Engineer: How does a binder cover exposed aromatic and aliphatic side chains while also satisfying the charges and backbone groups around them? That is the problem at this site on a ThiS family protein from Pelotomaculum.

The target is: MGSEPASPITVKFKSYVTPSEHVEGFESGKEFPLKLRAAITLEELVQQLFSKNRNHIGFKVVNGKVVKDKVLSDGDLIEIYRLMGGG

The starting 90-residue minibinder is: HLSVFEFLIQNINDPELKKLLRDFVEYRGGFENLEDVLEALEAKEHDLDQILEDNPDNEEEEEEIEEVKALKAAVKRLREIVEKALKRLQ

Here is the predicted structure of the unmutated complex.
């Protein structure tokens, strides 16, 4: 008997950087609900969605807080912003 | 007869600002006039100000907060360009 998966969560996702992976419901700059099979970290989510363009991200905000990483919770508002200072 | 986007692009020499403007136009699905562009840039600038107010400088997120400041500076520069363009049309 396999272990039960962790409980799914839904986050609110908004990104000004287009994910390199296909994300159902994504539109640039528009908040949409993103279902996750379990609570993962923000960095794990970023690696999944931006697997080929992670370096286009400048900063990330969760619930108004600028963070390097966070264990995501149900209802978290995630905002991804583009890198501007690449010089 | 140039589109709003083409008109603005001709007035920008900085390649990073051109890219920001192009991305900004694509993000909004286009704009019908310069006043709409100005309003959107003002709203974006305000949002970035709010992020900075809520996230004061600290060592742990220093690089990230500097990126917020860099994006705000670029948005402010674009707003100034759009404001100048609007004055020329009045």
């Amino acid at each position: 008997m396999g272990s039960e998966p962790a409980s799914p969560i839904t986050v609110k996702f908004k990104s000004y950087v287009t994910p390199s992976e296909h994300v159902e419901g994504f539109e640039s700059g528009k908040e949409f609900p993103l279902k996750l099979r379990a609570a993962i970290t923000l960095e794990e989510l970023v690696q999944q969605l931006f697997s080929k363009n992670r370096n286009h991200i400048g900063f990330k905000v969760v619930n108004g807080k600028v963070v390097k990483d966070k264990v995501l919770s149900d209802g978290d508002l995630i905002e991804i912003y583009r890198l501007m200072g690449g010089g | 007869h140039l589109s709003v986007f083409e008109f603005l692009i001709q007035n920008i020499n900085d390649p990073e600002l051109k890219k920001l403007l192009r991305d900004f136009v694509e993000y909004r699905g286009g704009f019908e006039n310069l006043e709409d562009v100005l309003e959107a840039l003002e709203a974006k600038e305000h949002d970035l100000d709010q992020i900075l107010e809520d996230n004061p400088d600290n060592e742990e997120e220093e690089e990230e907060i500097e990126e917020v400041k860099a994006l705000k500076a670029a948005v402010k520069r674009l707003r100034e360009i759009v404001e100048k363009a609007l004055k020329r049309l009045q």

Analyst: Every structure and outcome here comes from computation, with no affinity measured. Each mutant is compared with the template, the best design so far. Mutations are always in the binder, and the contact partners we name belong to the target.

Engineer: Take phenylalanine in place of Tyr27, phenylalanine in place of Leu48 and leucine in place of Ala74. Tyr27 touches target Tyr16, Ser28 and Gly29, Leu48 meets Tyr81, and Ala74 meets Met84. Would this bind better or worse?

Analyst: Far worse, by prediction. No reliable complex emerges, so contacts cannot identify the cause.

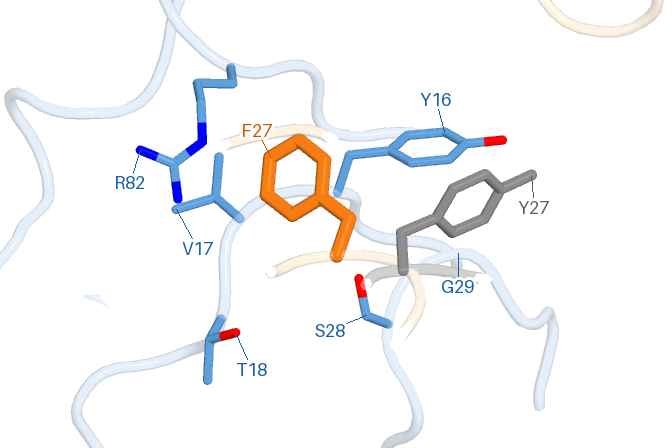
Phenylalanine (orange) in place of Tyr27 (gray), with target residues including Tyr16, Ser28 and Gly29 (blue). Only one of the repeated predictions is pictured each time, with dashes for its possible hydrogen bonds; the text goes by what most predictions agree on, which may be fewer bonds.

Engineer: Consider isoleucine in place of Glu61, glutamine in place of Ile65 and tryptophan in place of Ala74. Glu61 lies against target Val66 and Val67, Ile65 grazes Val66, and Ala74 meets Met84. Is binding tighter?

Analyst: No, predicted binding is much weaker, with no dependable placement. Crowding by tryptophan near Met84 is one possibility.

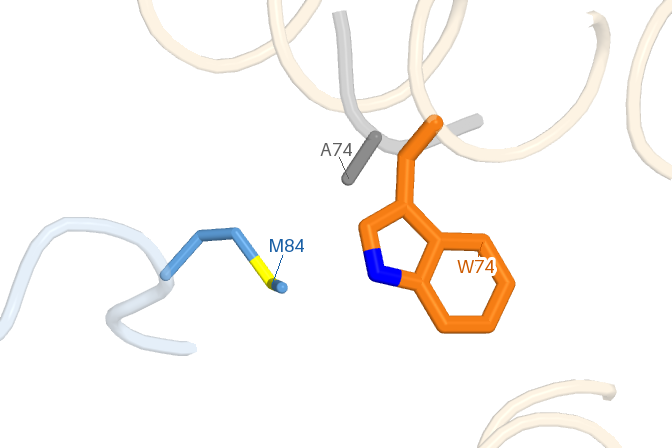
Tryptophan in place of Ala74, overlaid beside target Met84.

Engineer: Does binding fall with glutamine in place of both Glu61 and Glu67, and lysine in place of Glu64? Glu61 touches target Val66 and Val67, Glu64 pairs with Lys68, and Glu67 hydrogen-bonds to Met84's backbone.

Analyst: Yes, modelled binding falls. Gln61, Lys64 and Gln67 all make backbone hydrogen bonds, but the Lys68 salt bridge disappears. Reversing that charge probably hurts.

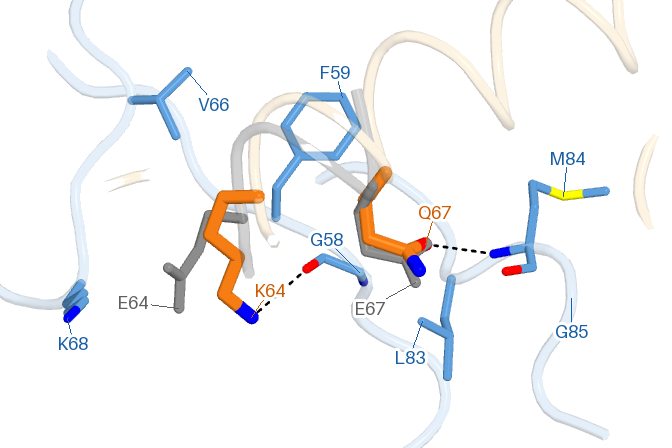
Glutamine in place of Glu67 and lysine in place of Glu64, with target Phe59, Lys68 and Met84.

Engineer: Take arginine in place of Phe7, glutamate in place of Asp23 and isoleucine in place of Phe24. Only Asp23, on helix 2, has a steady partner, target Arg82. Is affinity lost?

Analyst: No, predicted affinity rises, and this becomes the template. Glu23 keeps the salt bridge and also rests against Arg82. Its extra reach may help, though the other mutations could contribute indirectly.

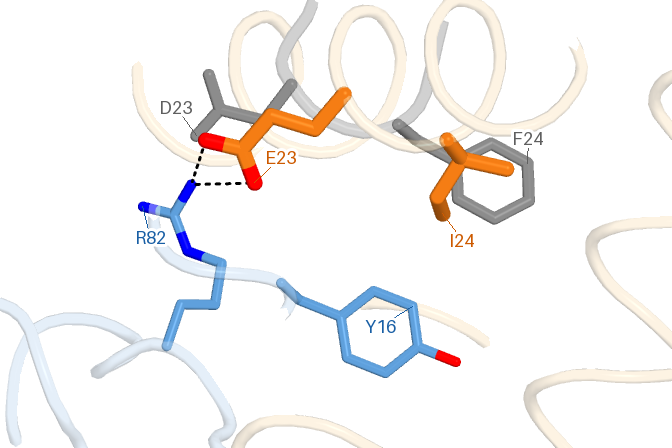
Glutamate in place of Asp23 and isoleucine in place of Phe24, with target Tyr16 and Arg82.

Engineer: Consider glutamine in place of Ala43, arginine in place of Gln50 and alanine in place of Leu71. Only Leu71, on helix 4, holds steady contacts, with target Phe59, Tyr81, Arg82 and Met84. Is this a gain-of-binding mutant?

Analyst: No, it loses predicted binding, despite new polar contacts elsewhere. Ala71 reaches only Met84, probably leaving the aromatic patch underfilled.

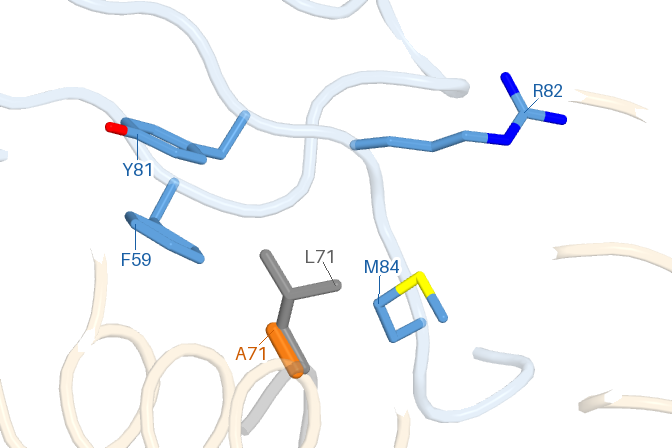
Alanine in place of Leu71, with target Phe59, Tyr81, Arg82 and Met84.

Engineer: Now put tryptophan in place of both Ile51 and Ala74, and threonine in place of Glu67. Ile51 touches target Tyr81, Ala74 touches Met84, and Glu67 meets Gly58, Phe59 and Leu83. Better or worse?

Analyst: Much worse in the prediction, which finds no convincing arrangement. Two bulky rings may simply not fit.

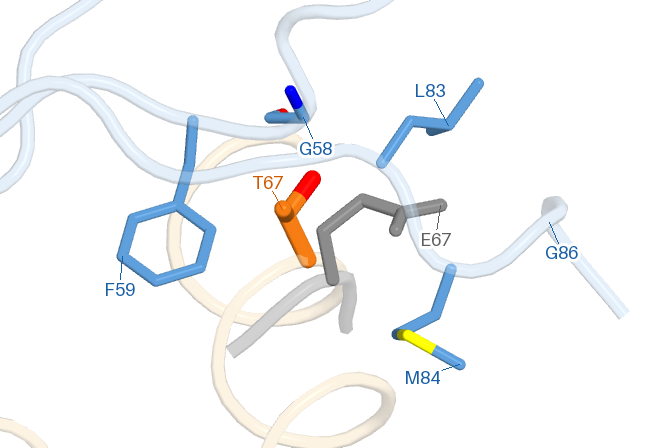
Threonine in place of Glu67, overlaid near target Gly58, Phe59 and Leu83.

Engineer: Take isoleucine in place of both Glu16 and Glu64, and phenylalanine in place of Ile51. Glu16 brushes target Arg82 and Met84, Glu64 pairs with Lys68, and Ile51 meets Tyr81. Does it bind more tightly?

Analyst: No, computed binding is far weaker. The binder sits differently, with none of these positions in steady contact. Lost charge pairing or added bulk could be responsible.

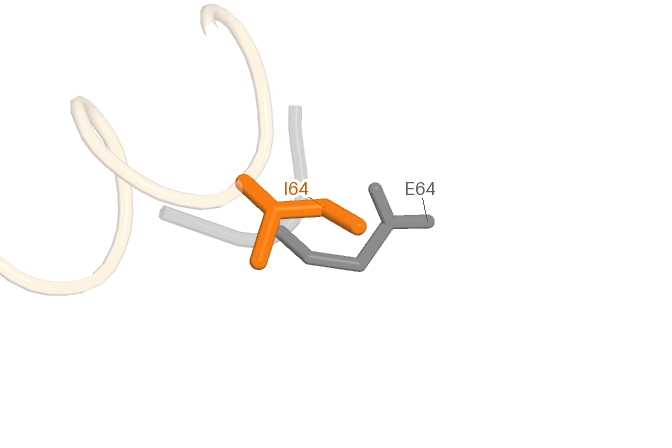
Isoleucine in place of Glu64, overlaid, with no target residue near enough to draw.

Engineer: Consider glutamine in place of both Lys44 and Glu67, and phenylalanine in place of Glu61. Lys44 grazes target Tyr16, Glu67 meets Gly58, Phe59 and Leu83, and Glu61, in a loop, touches Val66. Is binding reduced?

Analyst: No, predicted binding increases, and all three carry forward. Phe61 spreads across Val66, Val67 and Lys68, plausibly burying more nonpolar surface. Gln44 rests on Tyr16, Gln67 bonds to Met84's backbone, and binder Asp47 engages Lys14 and Tyr16. No single mutation can claim the gain.

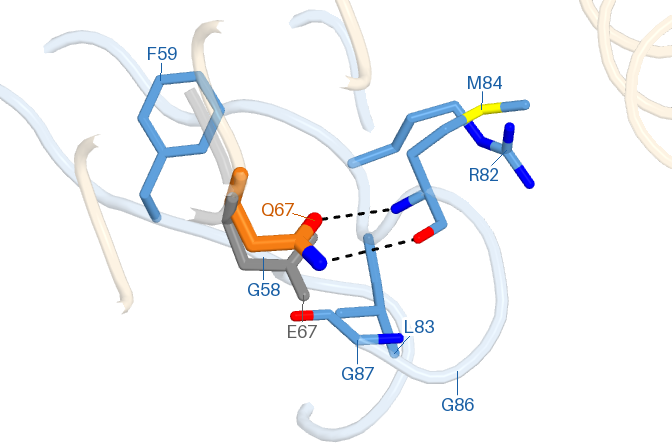
Glutamine in place of Glu67, with target Phe59, Leu83, Met84 and Gly87.

Engineer: Take serine in place of Glu23, alanine in place of Phe61 and valine in place of Leu71. Glu23 pairs with target Arg82, Phe61 covers Val66 through Lys68, and Leu71 meets Phe59, Tyr81 and Met84. Does it lose affinity?

Analyst: Yes, a large loss is predicted. The binder shifts, Ser23 and Val71 lack steady partners, and Ala61 keeps only Val66. The shorter side chains probably cannot span the site.

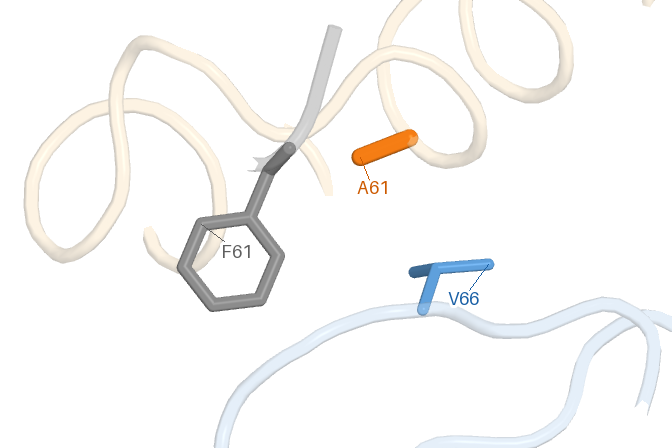
Alanine in place of Phe61, overlaid beside target Val66.

Engineer: Consider serine in place of Asp54, leucine in place of Glu60 and phenylalanine in place of Ala74. The first two bond through their backbones to target Lys65 and Lys68 respectively, while Ala74 touches Met84. Should this count as a gain?

Analyst: No, modelled binding declines. All three contacts persist, so they do not explain it. Removing acids near lysines or enlarging position 74 might matter.

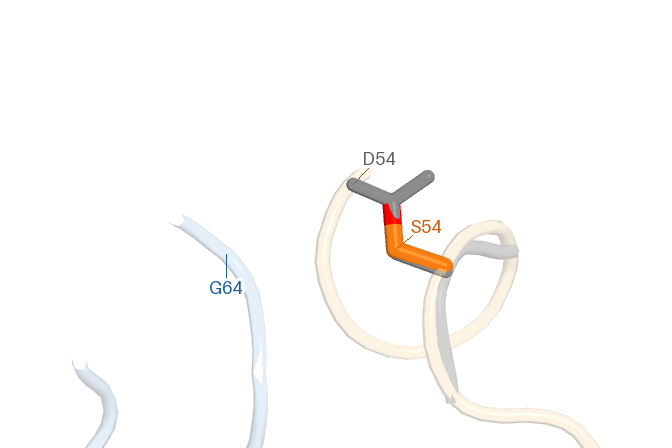
Serine in place of Asp54, with target Gly64.

Engineer: Take methionine in place of Glu16, threonine in place of Asp54 and isoleucine in place of Leu71. Glu16 skims target Met84 and Gly85, Asp54 bonds to Lys65, and Leu71 covers Phe59, Tyr81 and Met84. Better or worse?

Analyst: Worse, as computed. Met16 settles against Met84, but Thr54 loses the hydrogen bond and Ile71 misses Tyr81. Leucine's shape seems to matter beyond its hydrophobicity.

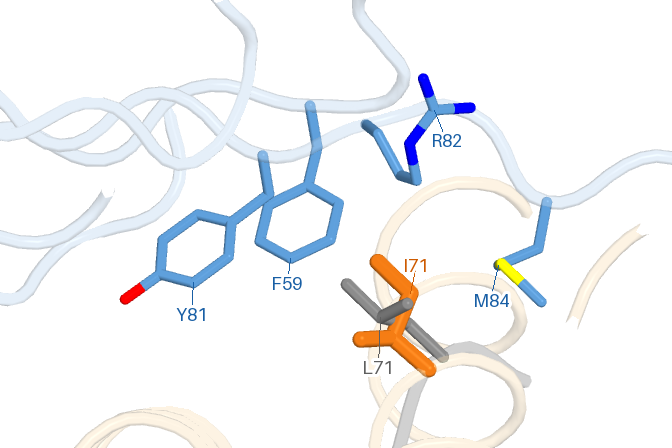
Isoleucine in place of Leu71, with target Phe59, Tyr81 and Met84.

Engineer: Consider methionine in place of Ala43, tyrosine in place of Asn55 and aspartate in place of Glu64. Ala43 grazes target Tyr16, Asn55 bonds to the backbones of Gly64 and Val66, and binder Glu64 pairs with Lys68. Is binding tighter?

Analyst: No, it is predicted to be far weaker, without a trustworthy complex. Tyrosine probably cannot reproduce the small amide's bonds, and aspartate has less reach.

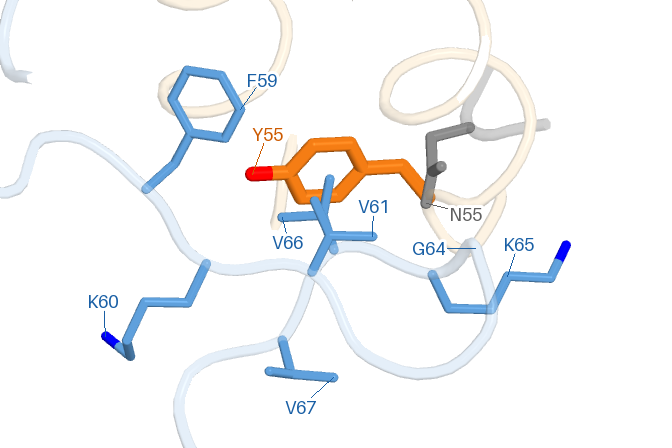
Tyrosine in place of Asn55, overlaid near target Gly64, Lys65 and Val66.

Engineer: Take isoleucine in place of Leu20, serine in place of Tyr27 and valine in place of Ile51. Leu20 touches target Arg82, Tyr27 now lacks a steady partner, and Ile51, on helix 3, meets Val61 and Tyr81. Does this reduce binding?

Analyst: No, computed binding improves, making this the template. Ile20 adds Met84, Ser27 hydrogen-bonds to Ser28, and Val51 keeps both partners. Binder Glu16 also engages Arg82, Met84 and Gly85, suggesting that helix 2 seats better.

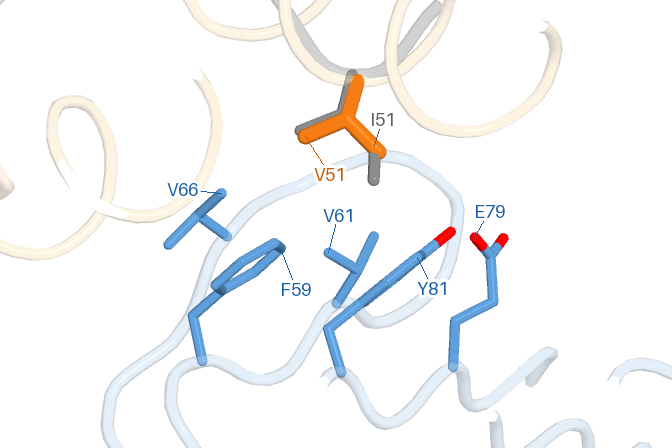
Valine in place of Ile51, with target Phe59, Val61 and Tyr81.

Engineer: Now put leucine in place of both Arg28 and Glu60, and alanine in place of Asp47. Arg28 bonds to target Ser28 beside Lys30, Glu60 brushes Lys68, and Asp47 engages Lys14 and Tyr16 near Glu79. Is affinity lost?

Analyst: No, predicted affinity is about the same, and the template stays. Leu28 lets go and Ala47 makes only glancing contact. Relief of like-charge repulsion may offset the lost bonds.

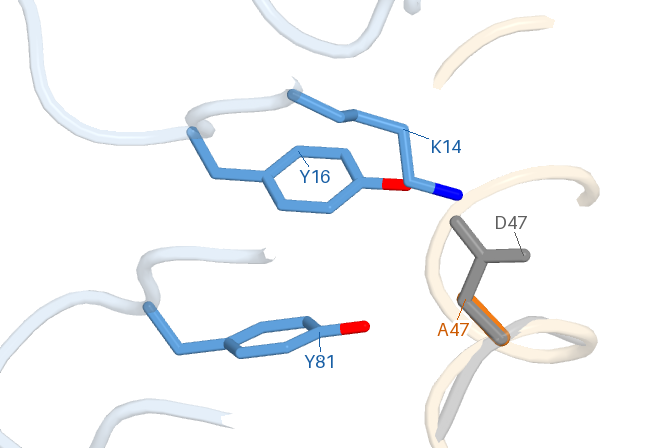
Alanine in place of Asp47, with target Lys14, Tyr16 and Tyr81.

Engineer: Consider aspartate in place of Ile20, asparagine in place of Phe61 and histidine in place of Val68. Ile20 touches target Arg82 and Met84, Phe61 covers Val66 through Lys68, and Val68 meets Phe59. Does it gain binding?

Analyst: No, modelled binding drops sharply. Asp20 keeps only Met84, Asn61 disengages and binder Glu16 loses its partners, although His68 touches Phe59 and Val66. Polar groups probably suit these greasy surfaces poorly.

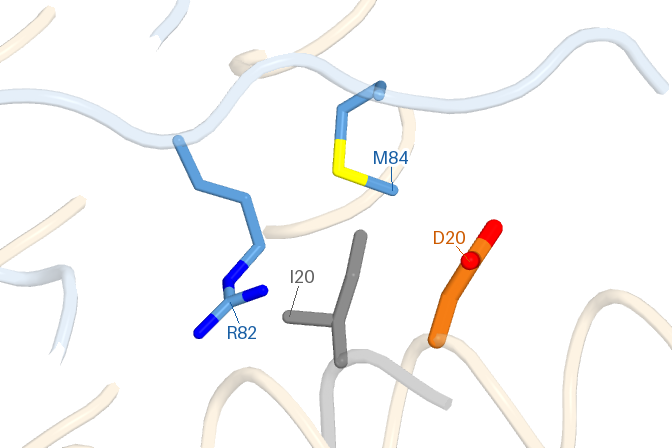
Aspartate in place of Ile20, with target Arg82 and Met84.

Engineer: Take glutamate in place of Asp47, alanine in place of Asn55 and glycine in place of Ala74. Asp47 engages target Lys14 and Tyr16, Asn55 bonds to Gly64 and Val66, and Ala74 grazes Met84. Better or worse?

Analyst: Far worse, by prediction. Glu47 still pairs with Lys14, but Ala55 and Gly74 have no steady partners. Losing asparagine's bonds is a likely cause, and glycine may loosen helix 4.

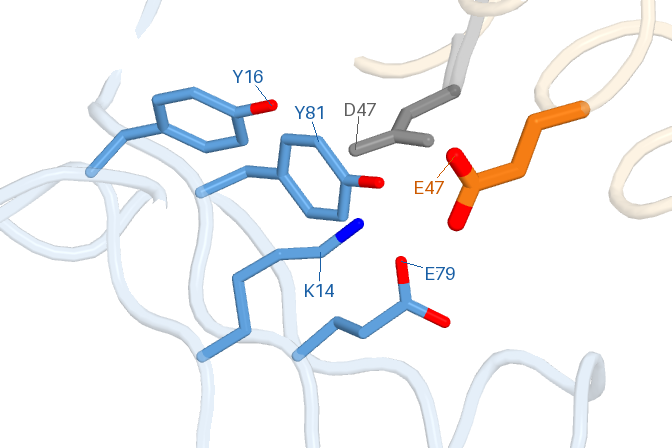
Glutamate in place of Asp47, with target Lys14, Glu79 and Tyr81.

Engineer: Consider aspartate in place of Glu16, methionine in place of Arg28 and lysine in place of Glu64. Glu16 pairs with target Arg82, Arg28 bonds to Ser28, and Glu64 pairs with Lys68. Does it bind more tightly?

Analyst: No, expected binding is much weaker. Asp16 keeps only Met84, Met28 disengages, and Lys64 bonds to Gly58's backbone. The two lost salt bridges probably matter most, since losing Arg28 is tolerated in another mutant.

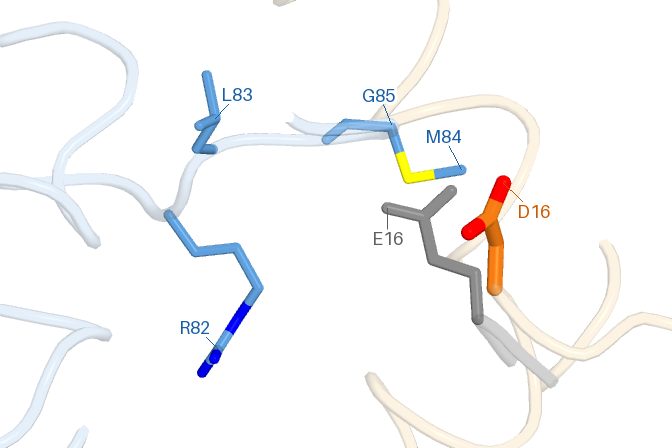
Aspartate in place of Glu16, with target Arg82, Met84 and Gly85.

Engineer: Take serine in place of Glu23, asparagine in place of Asp47 and glutamine in place of Asn55. The acids pair with target Arg82 and Lys14 respectively, and Asn55 bonds to Gly64 and Val66. Is binding reduced?

Analyst: Yes, greatly, in the prediction. Both salt bridges vanish, as does binder Glu16's, while Asn47 keeps its bond to Tyr16. Gln55 merely leans on Val66, suggesting that its amide extends too far to bond.

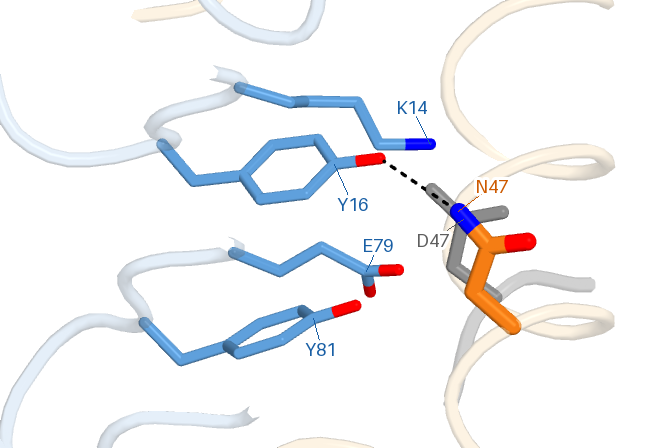
Asparagine in place of Asp47, with target Lys14, Tyr16 and Glu79.

Engineer: Which design is best overall?

Analyst: The one carrying Arg7, Ile20, Glu23, Ile24, Ser27, Gln44, Val51, Phe61 and Gln67. Its interface is confidently modelled, and its predicted binding is far better than the starting design's.

Its sequence is: HLSVFERLIQNINDPELKKILREIVESRGGFENLEDVLEALEAQEHDLDQVLEDNPDNEEFEEEIEQVKALKAAVKRLREIVEKALKRLQ

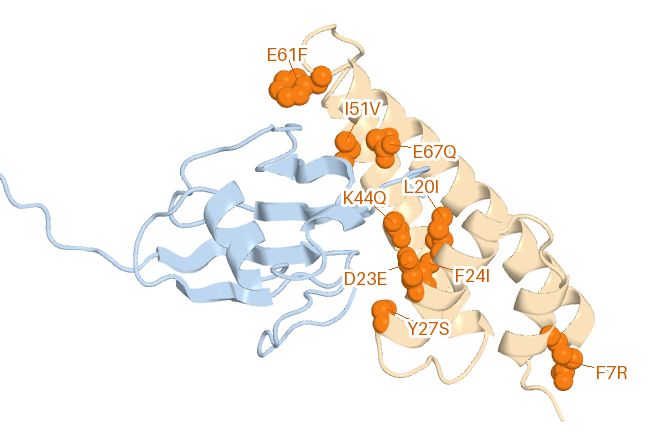
The final complex, with the target pale blue, the binder pale orange and side chains that differ from the start as orange spheres.

Engineer: What does this target want from a binder?

Analyst: The predictions favor an aliphatic centre, with binder Leu48, Val51, Val68 and Leu71 covering target Phe59, Val61, Tyr81 and Met84. Along the target loop from Gly64 to Lys68, they favor asparagine at binder position 55 for backbone hydrogen bonds, phenylalanine at 61 for coverage and glutamate at 64 for charge pairing. Around target Arg82 and Met84, they favor glutamates at 16 and 23, a nonpolar side chain at 20 and a hydrogen-bonding glutamine at 67. Binder Arg28 and Asp47 look negotiable.

Because the mutations come in groups, each preference is an inference. The pattern argues against aromatics at 51, bulk at 74, shrinking or reshaping Leu71, replacing Asn55, and removing or reversing the charge of Glu64.